User: What is the target, and where does the binder sit?

Expert: It is a MaoC domain dehydratase from Sulfobacillus. The site combines an exposed strand, flanked by arginines, with neighbouring helices and loops.

User: Here is the target sequence: MWQAGDTVSLGTMQLSREQIVRYAGASGDFNPIHYDEDRARGFGLPGVIAHGMLSMGVLARLMGQAAPPGSRIERYGVRFRTMVRPQEPLTATARVISVDGDGRVVLDLVLRHDDGRVAVSGEAVLTPLSQKPVTKGER

And here is the starting minibinder: MKEYILTLKRPEDDEIEEGSATLEFDPKTKKIPLIVPNKPGYPSSPVMRRHLKPLIKTLEEAGLLVPEE

How do they fit together?

Expert: The binder's second strand pairs with the target strand around Glu74 to Phe80, while its helix lies against the target's helices. All structures and outcomes here are model predictions, plausible but not experimentally checked.

User: What is your verdict on Ala21Tyr with Leu59Trp in the binder: help, hindrance or neither?

Expert: A large predicted hindrance, so the starting design remains the working design. Ala21 sits against target Met56 and Phe80, and helical Leu59 against target Ile73. The variant cannot be placed reliably, perhaps because one or both rings crowd the interface.

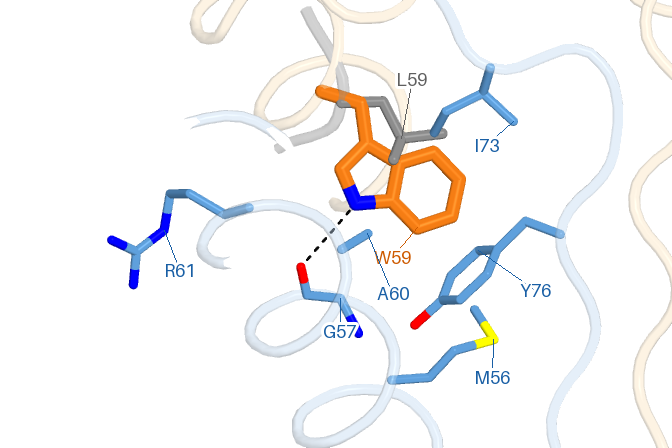
Leu59Trp near target Met56, Ala60 and Ile73, with the old side chain gray, the new one orange and target residues blue. Throughout, dashed lines are the polar contacts of just the one model drawn; the description keeps to bonds found in a majority of the models.

User: Does a variant with Thr7Glu and Gly19Asn bind less well than the working design?

Expert: No, it is predicted to bind better, and both replacements are kept. Position 7 makes no lasting target contact either way, and loop position 19 retains its backbone hydrogen bond to target Phe80. The contacts don't explain the gain.

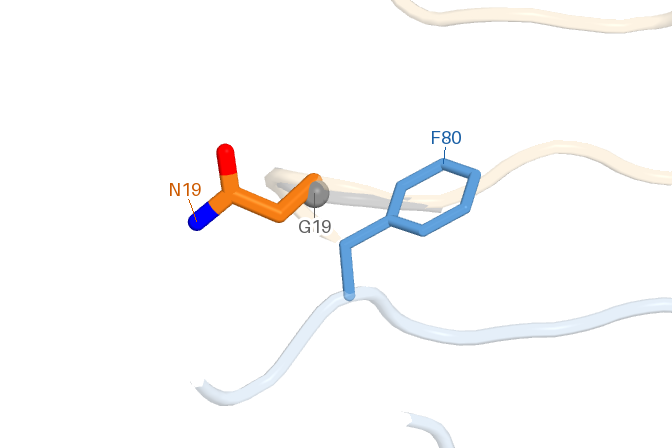
Gly19Asn beside target Phe80.

User: Should Met48Val with Ala62Arg be avoided?

Expert: No, the pair boosts predicted binding and joins the working design. In the binder's helix, Val48 gives up methionine's contact with target Met53, while Arg62 lies along target Arg61, Gly64 and Gln65, where alanine only grazed the surface. Its reach may help despite the like charge nearby, but either replacement could be responsible.

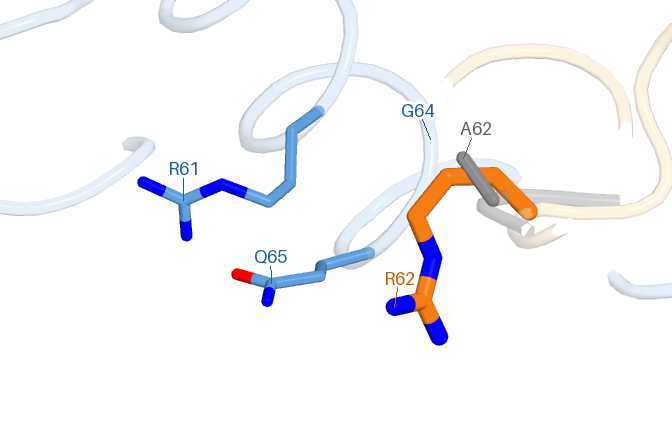
Ala62Arg beside target Arg61, Gly64 and Gln65.

User: If the working design acquires Thr22Ser and Leu23Tyr, which way does binding move?

Expert: Sharply downward, the model predicts. Both lie in the pairing strand, where Thr22 touches target Arg75 and Gly77, and Leu23 bonds through its backbone to target Tyr76. No dependable arrangement emerges; losing threonine's strand-favoring branch or burying tyrosine's hydroxyl might be why.

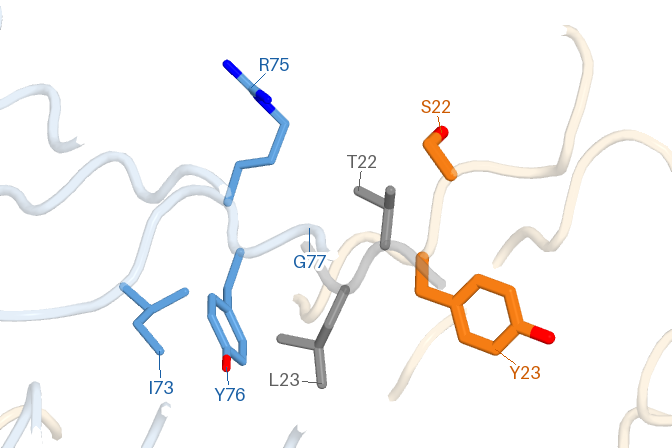
Leu23Tyr and Thr22Ser, overlaid on the earlier pose, near target Ile73, Arg75, Tyr76 and Gly77.

User: Would the binder bind better or worse after Phe25Pro and Leu34Ala?

Expert: Much worse, by prediction, with its position left uncertain. Phe25 rests against target Arg72 and shares a backbone hydrogen bond with target Glu74, while Leu34 brushes target Met53. Proline lacks a backbone NH and could disrupt the strand pairing, though shrinking Leu34 may also matter.

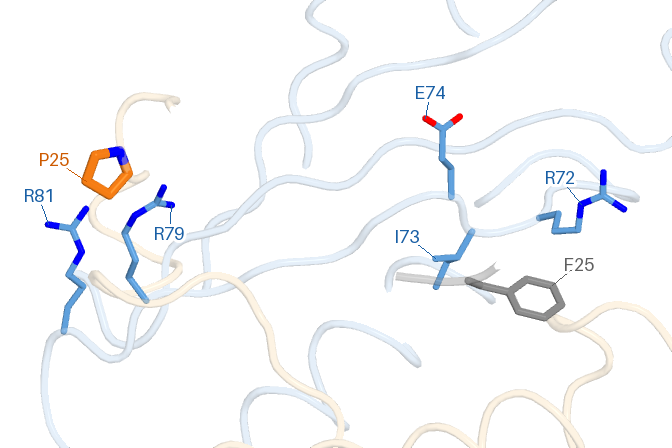
Phe25Pro, overlaid on the earlier pose, near target Arg72, Ile73 and Glu74.

User: Do Leu23Asp and Arg62Tyr help, hinder or do neither?

Expert: They greatly hinder predicted binding. The model finds no convincing placement, so the old contacts with target Tyr76 and around target Arg61 cannot be compared. Putting a charge at a hydrophobic strand position is a plausible cause, though Tyr62 may contribute.

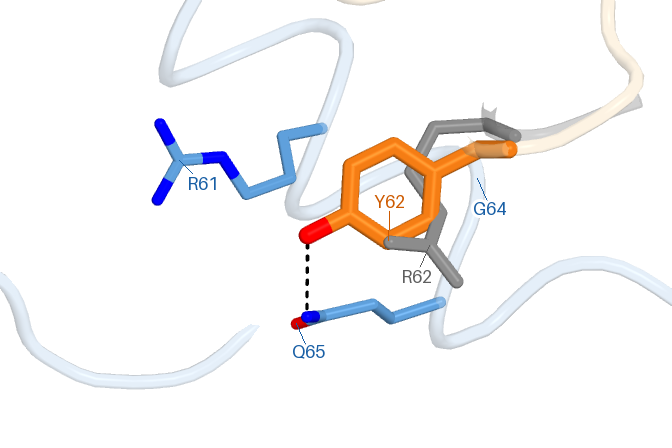
Arg62Tyr beside target Arg61, Gly64 and Gln65.

User: Does a variant with Phe25Trp and Glu68Lys bind less well?

Expert: Yes, far less well in the model. Trp25 keeps the backbone bond to target Glu74, but its side chain shifts from target Arg72 to Glu74. In the binder's tail, Lys68 loses glutamate's salt bridge to that arginine and may be repelled by it.

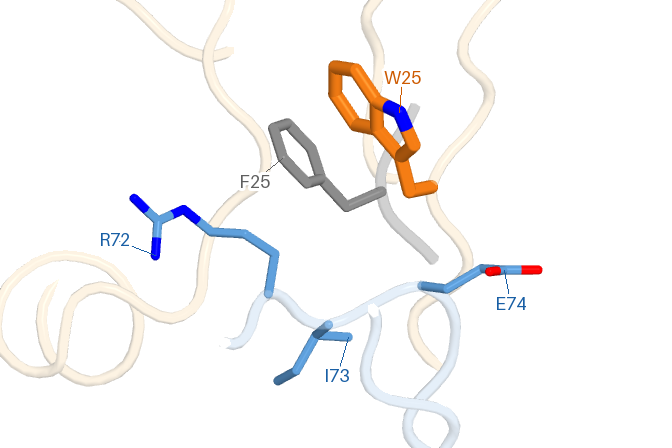
Phe25Trp beside target Arg72, Ile73 and Glu74.

User: Should Glu17Asn with Ala21Val be avoided?

Expert: Yes, predicted binding drops steeply. Neutral Asn17 loses the loop's salt bridge to target Arg79. Val21 keeps alanine's contacts with target Met56, Val78 and Phe80, so any harm from its bulk is not evident there.

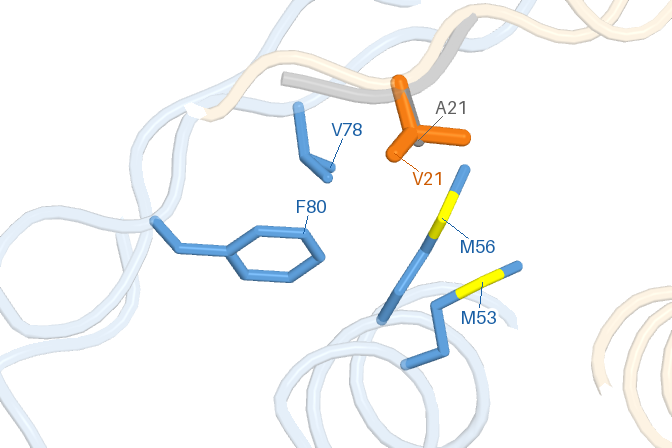
Ala21Val among target Met53, Met56, Val78 and Phe80.

User: Where would binding go with Glu24Tyr and Val66Thr?

Expert: Probably nowhere; the prediction stays flat, and neither is adopted. Tyr24 lies against target Arg75 as glutamate did. Thr66, shaped much like valine, preserves the backbone bond to target Arg72 and the contact with target Leu129.

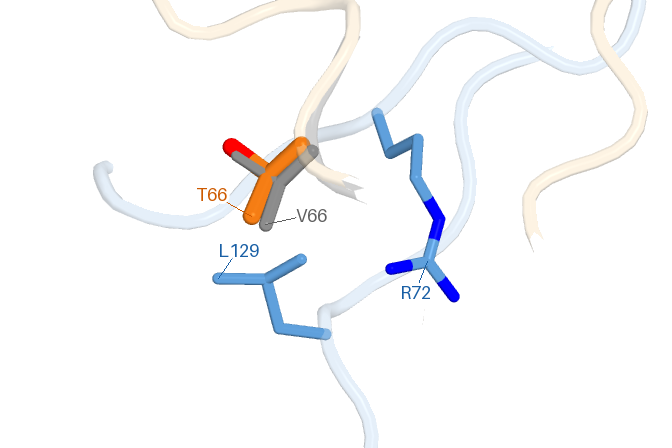
Val66Thr beside target Arg72 and Leu129.

User: Is binding better or worse after Glu24Asp and Leu59Gln?

Expert: Far worse, according to the model, which cannot settle on a bound arrangement. Aspartate is shorter than the glutamate touching target Arg75 and suits strands poorly. Glutamine puts a polar group where leucine met hydrophobic target Ile73. Either could be costly.

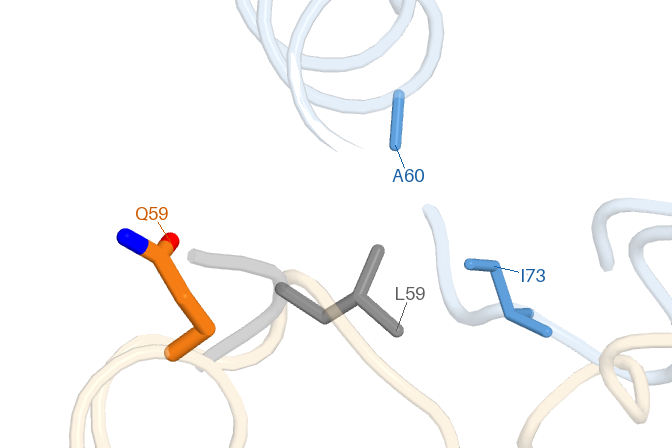
Leu59Gln, overlaid on the earlier pose, near target Ala60 and Ile73.

User: What is your verdict on Val47Met with Glu68Leu?

Expert: A predicted hindrance. Met47 extends the helix's contact from target Asp29 to Gly28 as well, but Leu68 only skims target Arg72 and Ser130. The lost salt bridge seems the likelier cause.

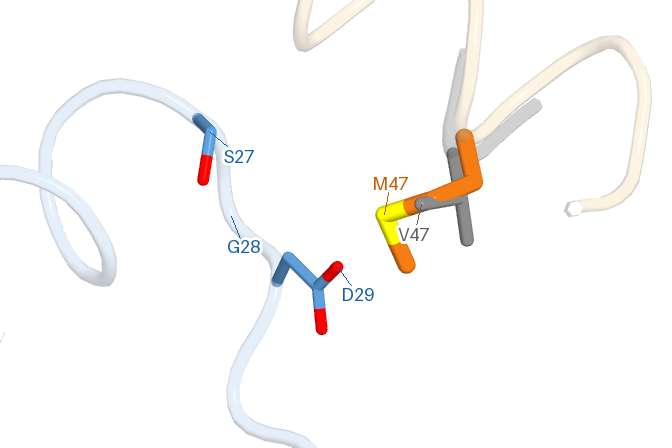
Val47Met near target Ser27, Gly28 and Asp29.

User: Does a variant with Asn19Tyr and Asn38Asp bind less well?

Expert: Yes, it is expected to bind much less well. Tyr19 adds side-chain contact with target Phe80, but binder Ala21 loses touch with that ring and binder Glu17 loses its bridge to target Arg79. Tyrosine may disturb the loop, though position 38, which makes no lasting target contact either way, could act indirectly.

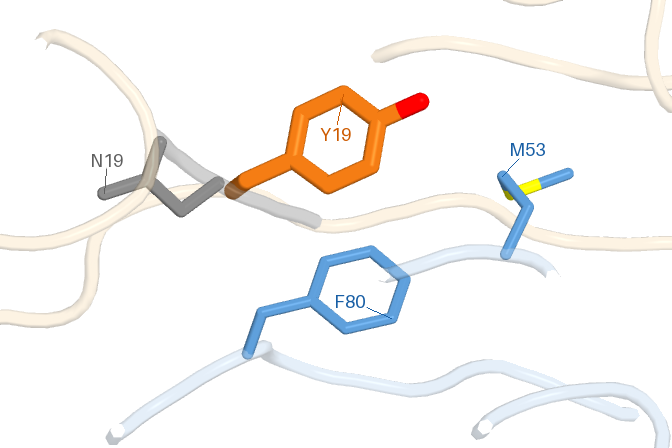
Asn19Tyr near target Met53 and Phe80.

User: Should Pro33Thr with Pro54Ile be avoided?

Expert: No, predicted binding improves, and both enter the working design. Position 33 stays off the target, while Ile54 meets target Tyr23, Ala26 and Ser27, as proline did. Binder Leu34 regains contact with target Met53, and binder Leu59 loses target Ile73. Removing prolines may steady the binder's third strand and helix.

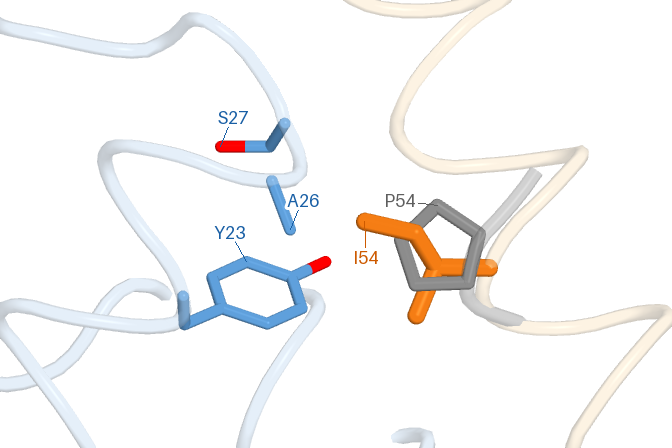
Pro54Ile against target Tyr23, Ala26 and Ser27.

User: If the working design acquires Glu17Ala and Leu64Asp, which way does binding move?

Expert: Downward, most likely, in the model. Ala17 still touches target Arg79 but cannot form a salt bridge. In the loop after the helix, Asp64 keeps its hold on target Ile73 but loses target Gly64 and Ser71. A charge probably suits that hydrophobic neighbour poorly.

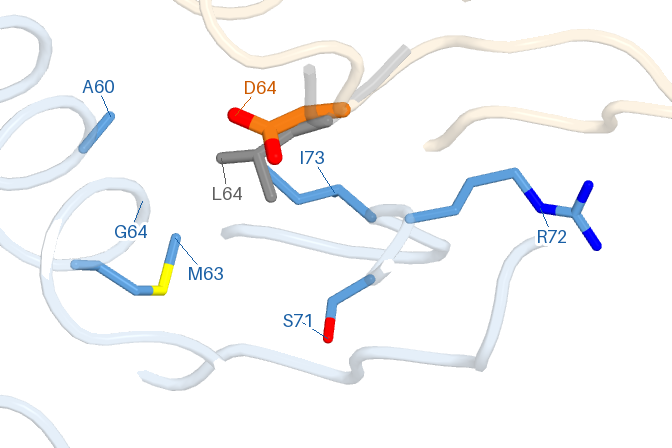
Leu64Asp near target Gly64, Ser71 and Ile73.

User: Would binding be better or worse after Ala21Trp and Gly63Tyr?

Expert: Worse, the prediction suggests. Trp21 keeps alanine's contacts and reaches target Met53, while binder Leu34 loses that methionine, so the ring may simply displace a neighbour. Loop position 63 only brushes target Ser71, before and after.

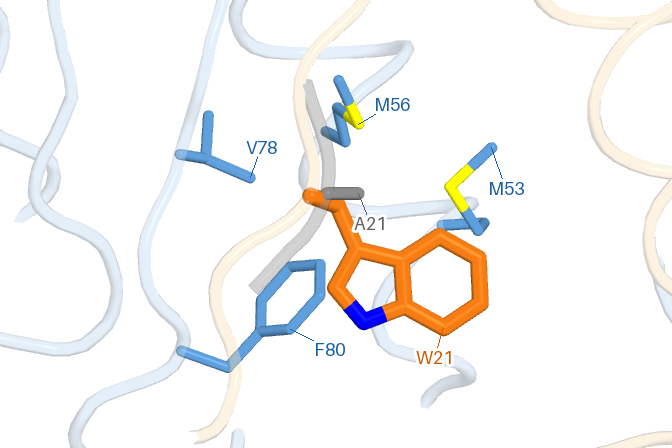
Ala21Trp among target Met53, Met56, Val78 and Phe80.

User: Are Asn19Ile and Arg62Ala a help, a hindrance or neither?

Expert: Neither, really, by prediction, so the working design stands. Ile19 adds side-chain contact with target Phe80, while Ala62 retreats to light contact around target Arg61 and binder Glu17 loses target Arg79. Gains and losses may cancel, but neither Arg62 nor that salt bridge looks indispensable.

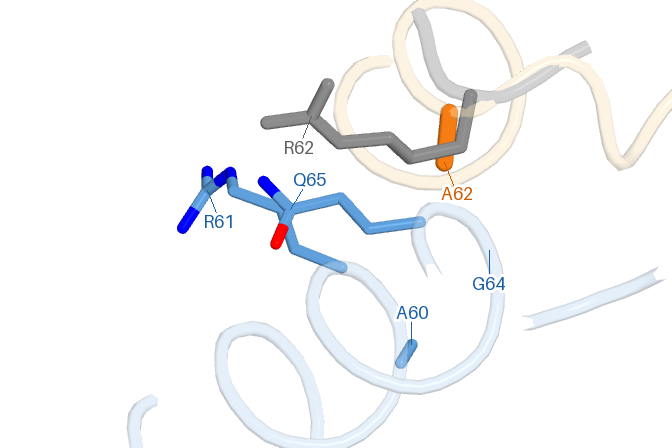
Arg62Ala near target Ala60, Arg61, Gly64 and Gln65.

User: Does a variant with Leu23Phe and Arg62His bind less well?

Expert: No, about as well in the model, and it is not adopted. Phe23 keeps the backbone bond to target Tyr76 and adds side-chain contact, so a nonpolar ring seems acceptable there. His62 covers the same target residues as arginine without the like-charge pairing with target Arg61.

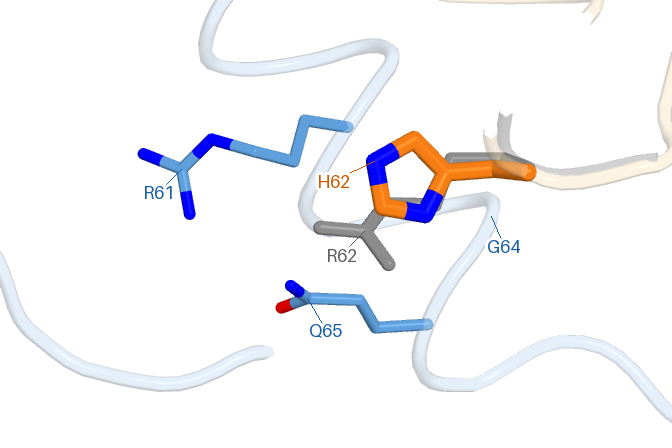
Arg62His beside target Arg61, Gly64 and Gln65.

User: Should Ala21Trp with Glu68Gln be avoided?

Expert: Yes, predicted binding drops. Trp21 again reaches target Met53 as binder Leu34 loses it. Gln68 is about glutamate's size but uncharged, and the salt bridge to target Arg72 fades to a faint contact. Either change could account for the decline.

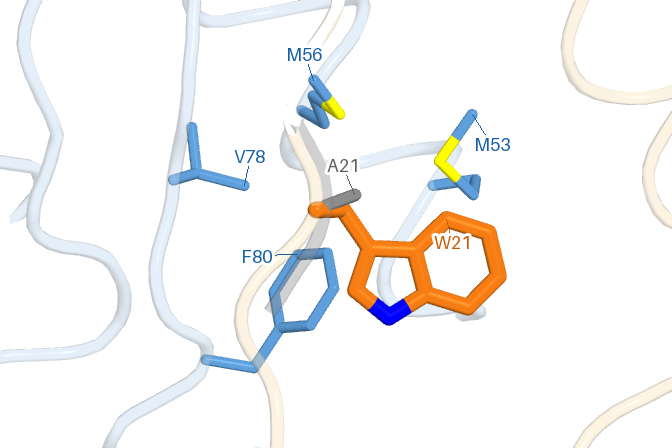
Ala21Trp beside target Met53, Met56, Val78 and Phe80.

User: Which design is best overall?

Expert: The working design carrying Thr7Glu, Gly19Asn, Pro33Thr, Met48Val, Pro54Ile and Ala62Arg, which is predicted to bind far better than the start, with a confidently modelled interface.

Its sequence is: MKEYILELKRPEDDEIEENSATLEFDPKTKKITLIVPNKPGYPSSPVVRRHLKILIKTLEERGLLVPEE

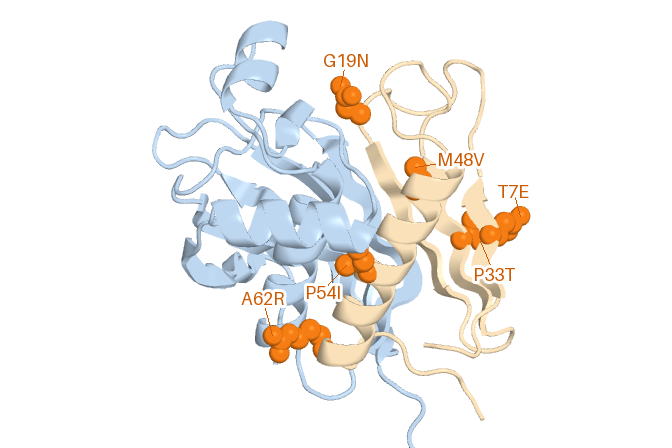
The final complex, with the target pale blue, the binder pale orange and side chains differing from the start as orange spheres.

User: What does this target want from a binder?

Expert: The predictions favor a backbone that pairs with the target's strand, with binder positions 19, 21, 23, 25 and 64 bonding to target Phe80, Val78, Tyr76, Glu74 and Ile73, respectively. Good side-chain choices appear to be alanine at 21, leucine or phenylalanine at 23, phenylalanine at 25, and leucine at 59 and 64.

They also favor glutamates facing the target's arginines, especially binder Glu68 against target Arg72. Binder Glu17 against target Arg79 seems useful but less essential, and binder Glu24, which bridges to target Arg75, can apparently be tyrosine. On the helix, binder His51 hydrogen-bonds to target Tyr23 and Asp29, though it is never varied; isoleucine suits position 54, and 62 accepts several side chains.

Replacements come in pairs, so individual blame is tentative, but the predictions argue against enlarging binder Ala21, putting proline in the pairing strand, placing polar groups at 23, 59 or 64, and removing the negative charge at 68.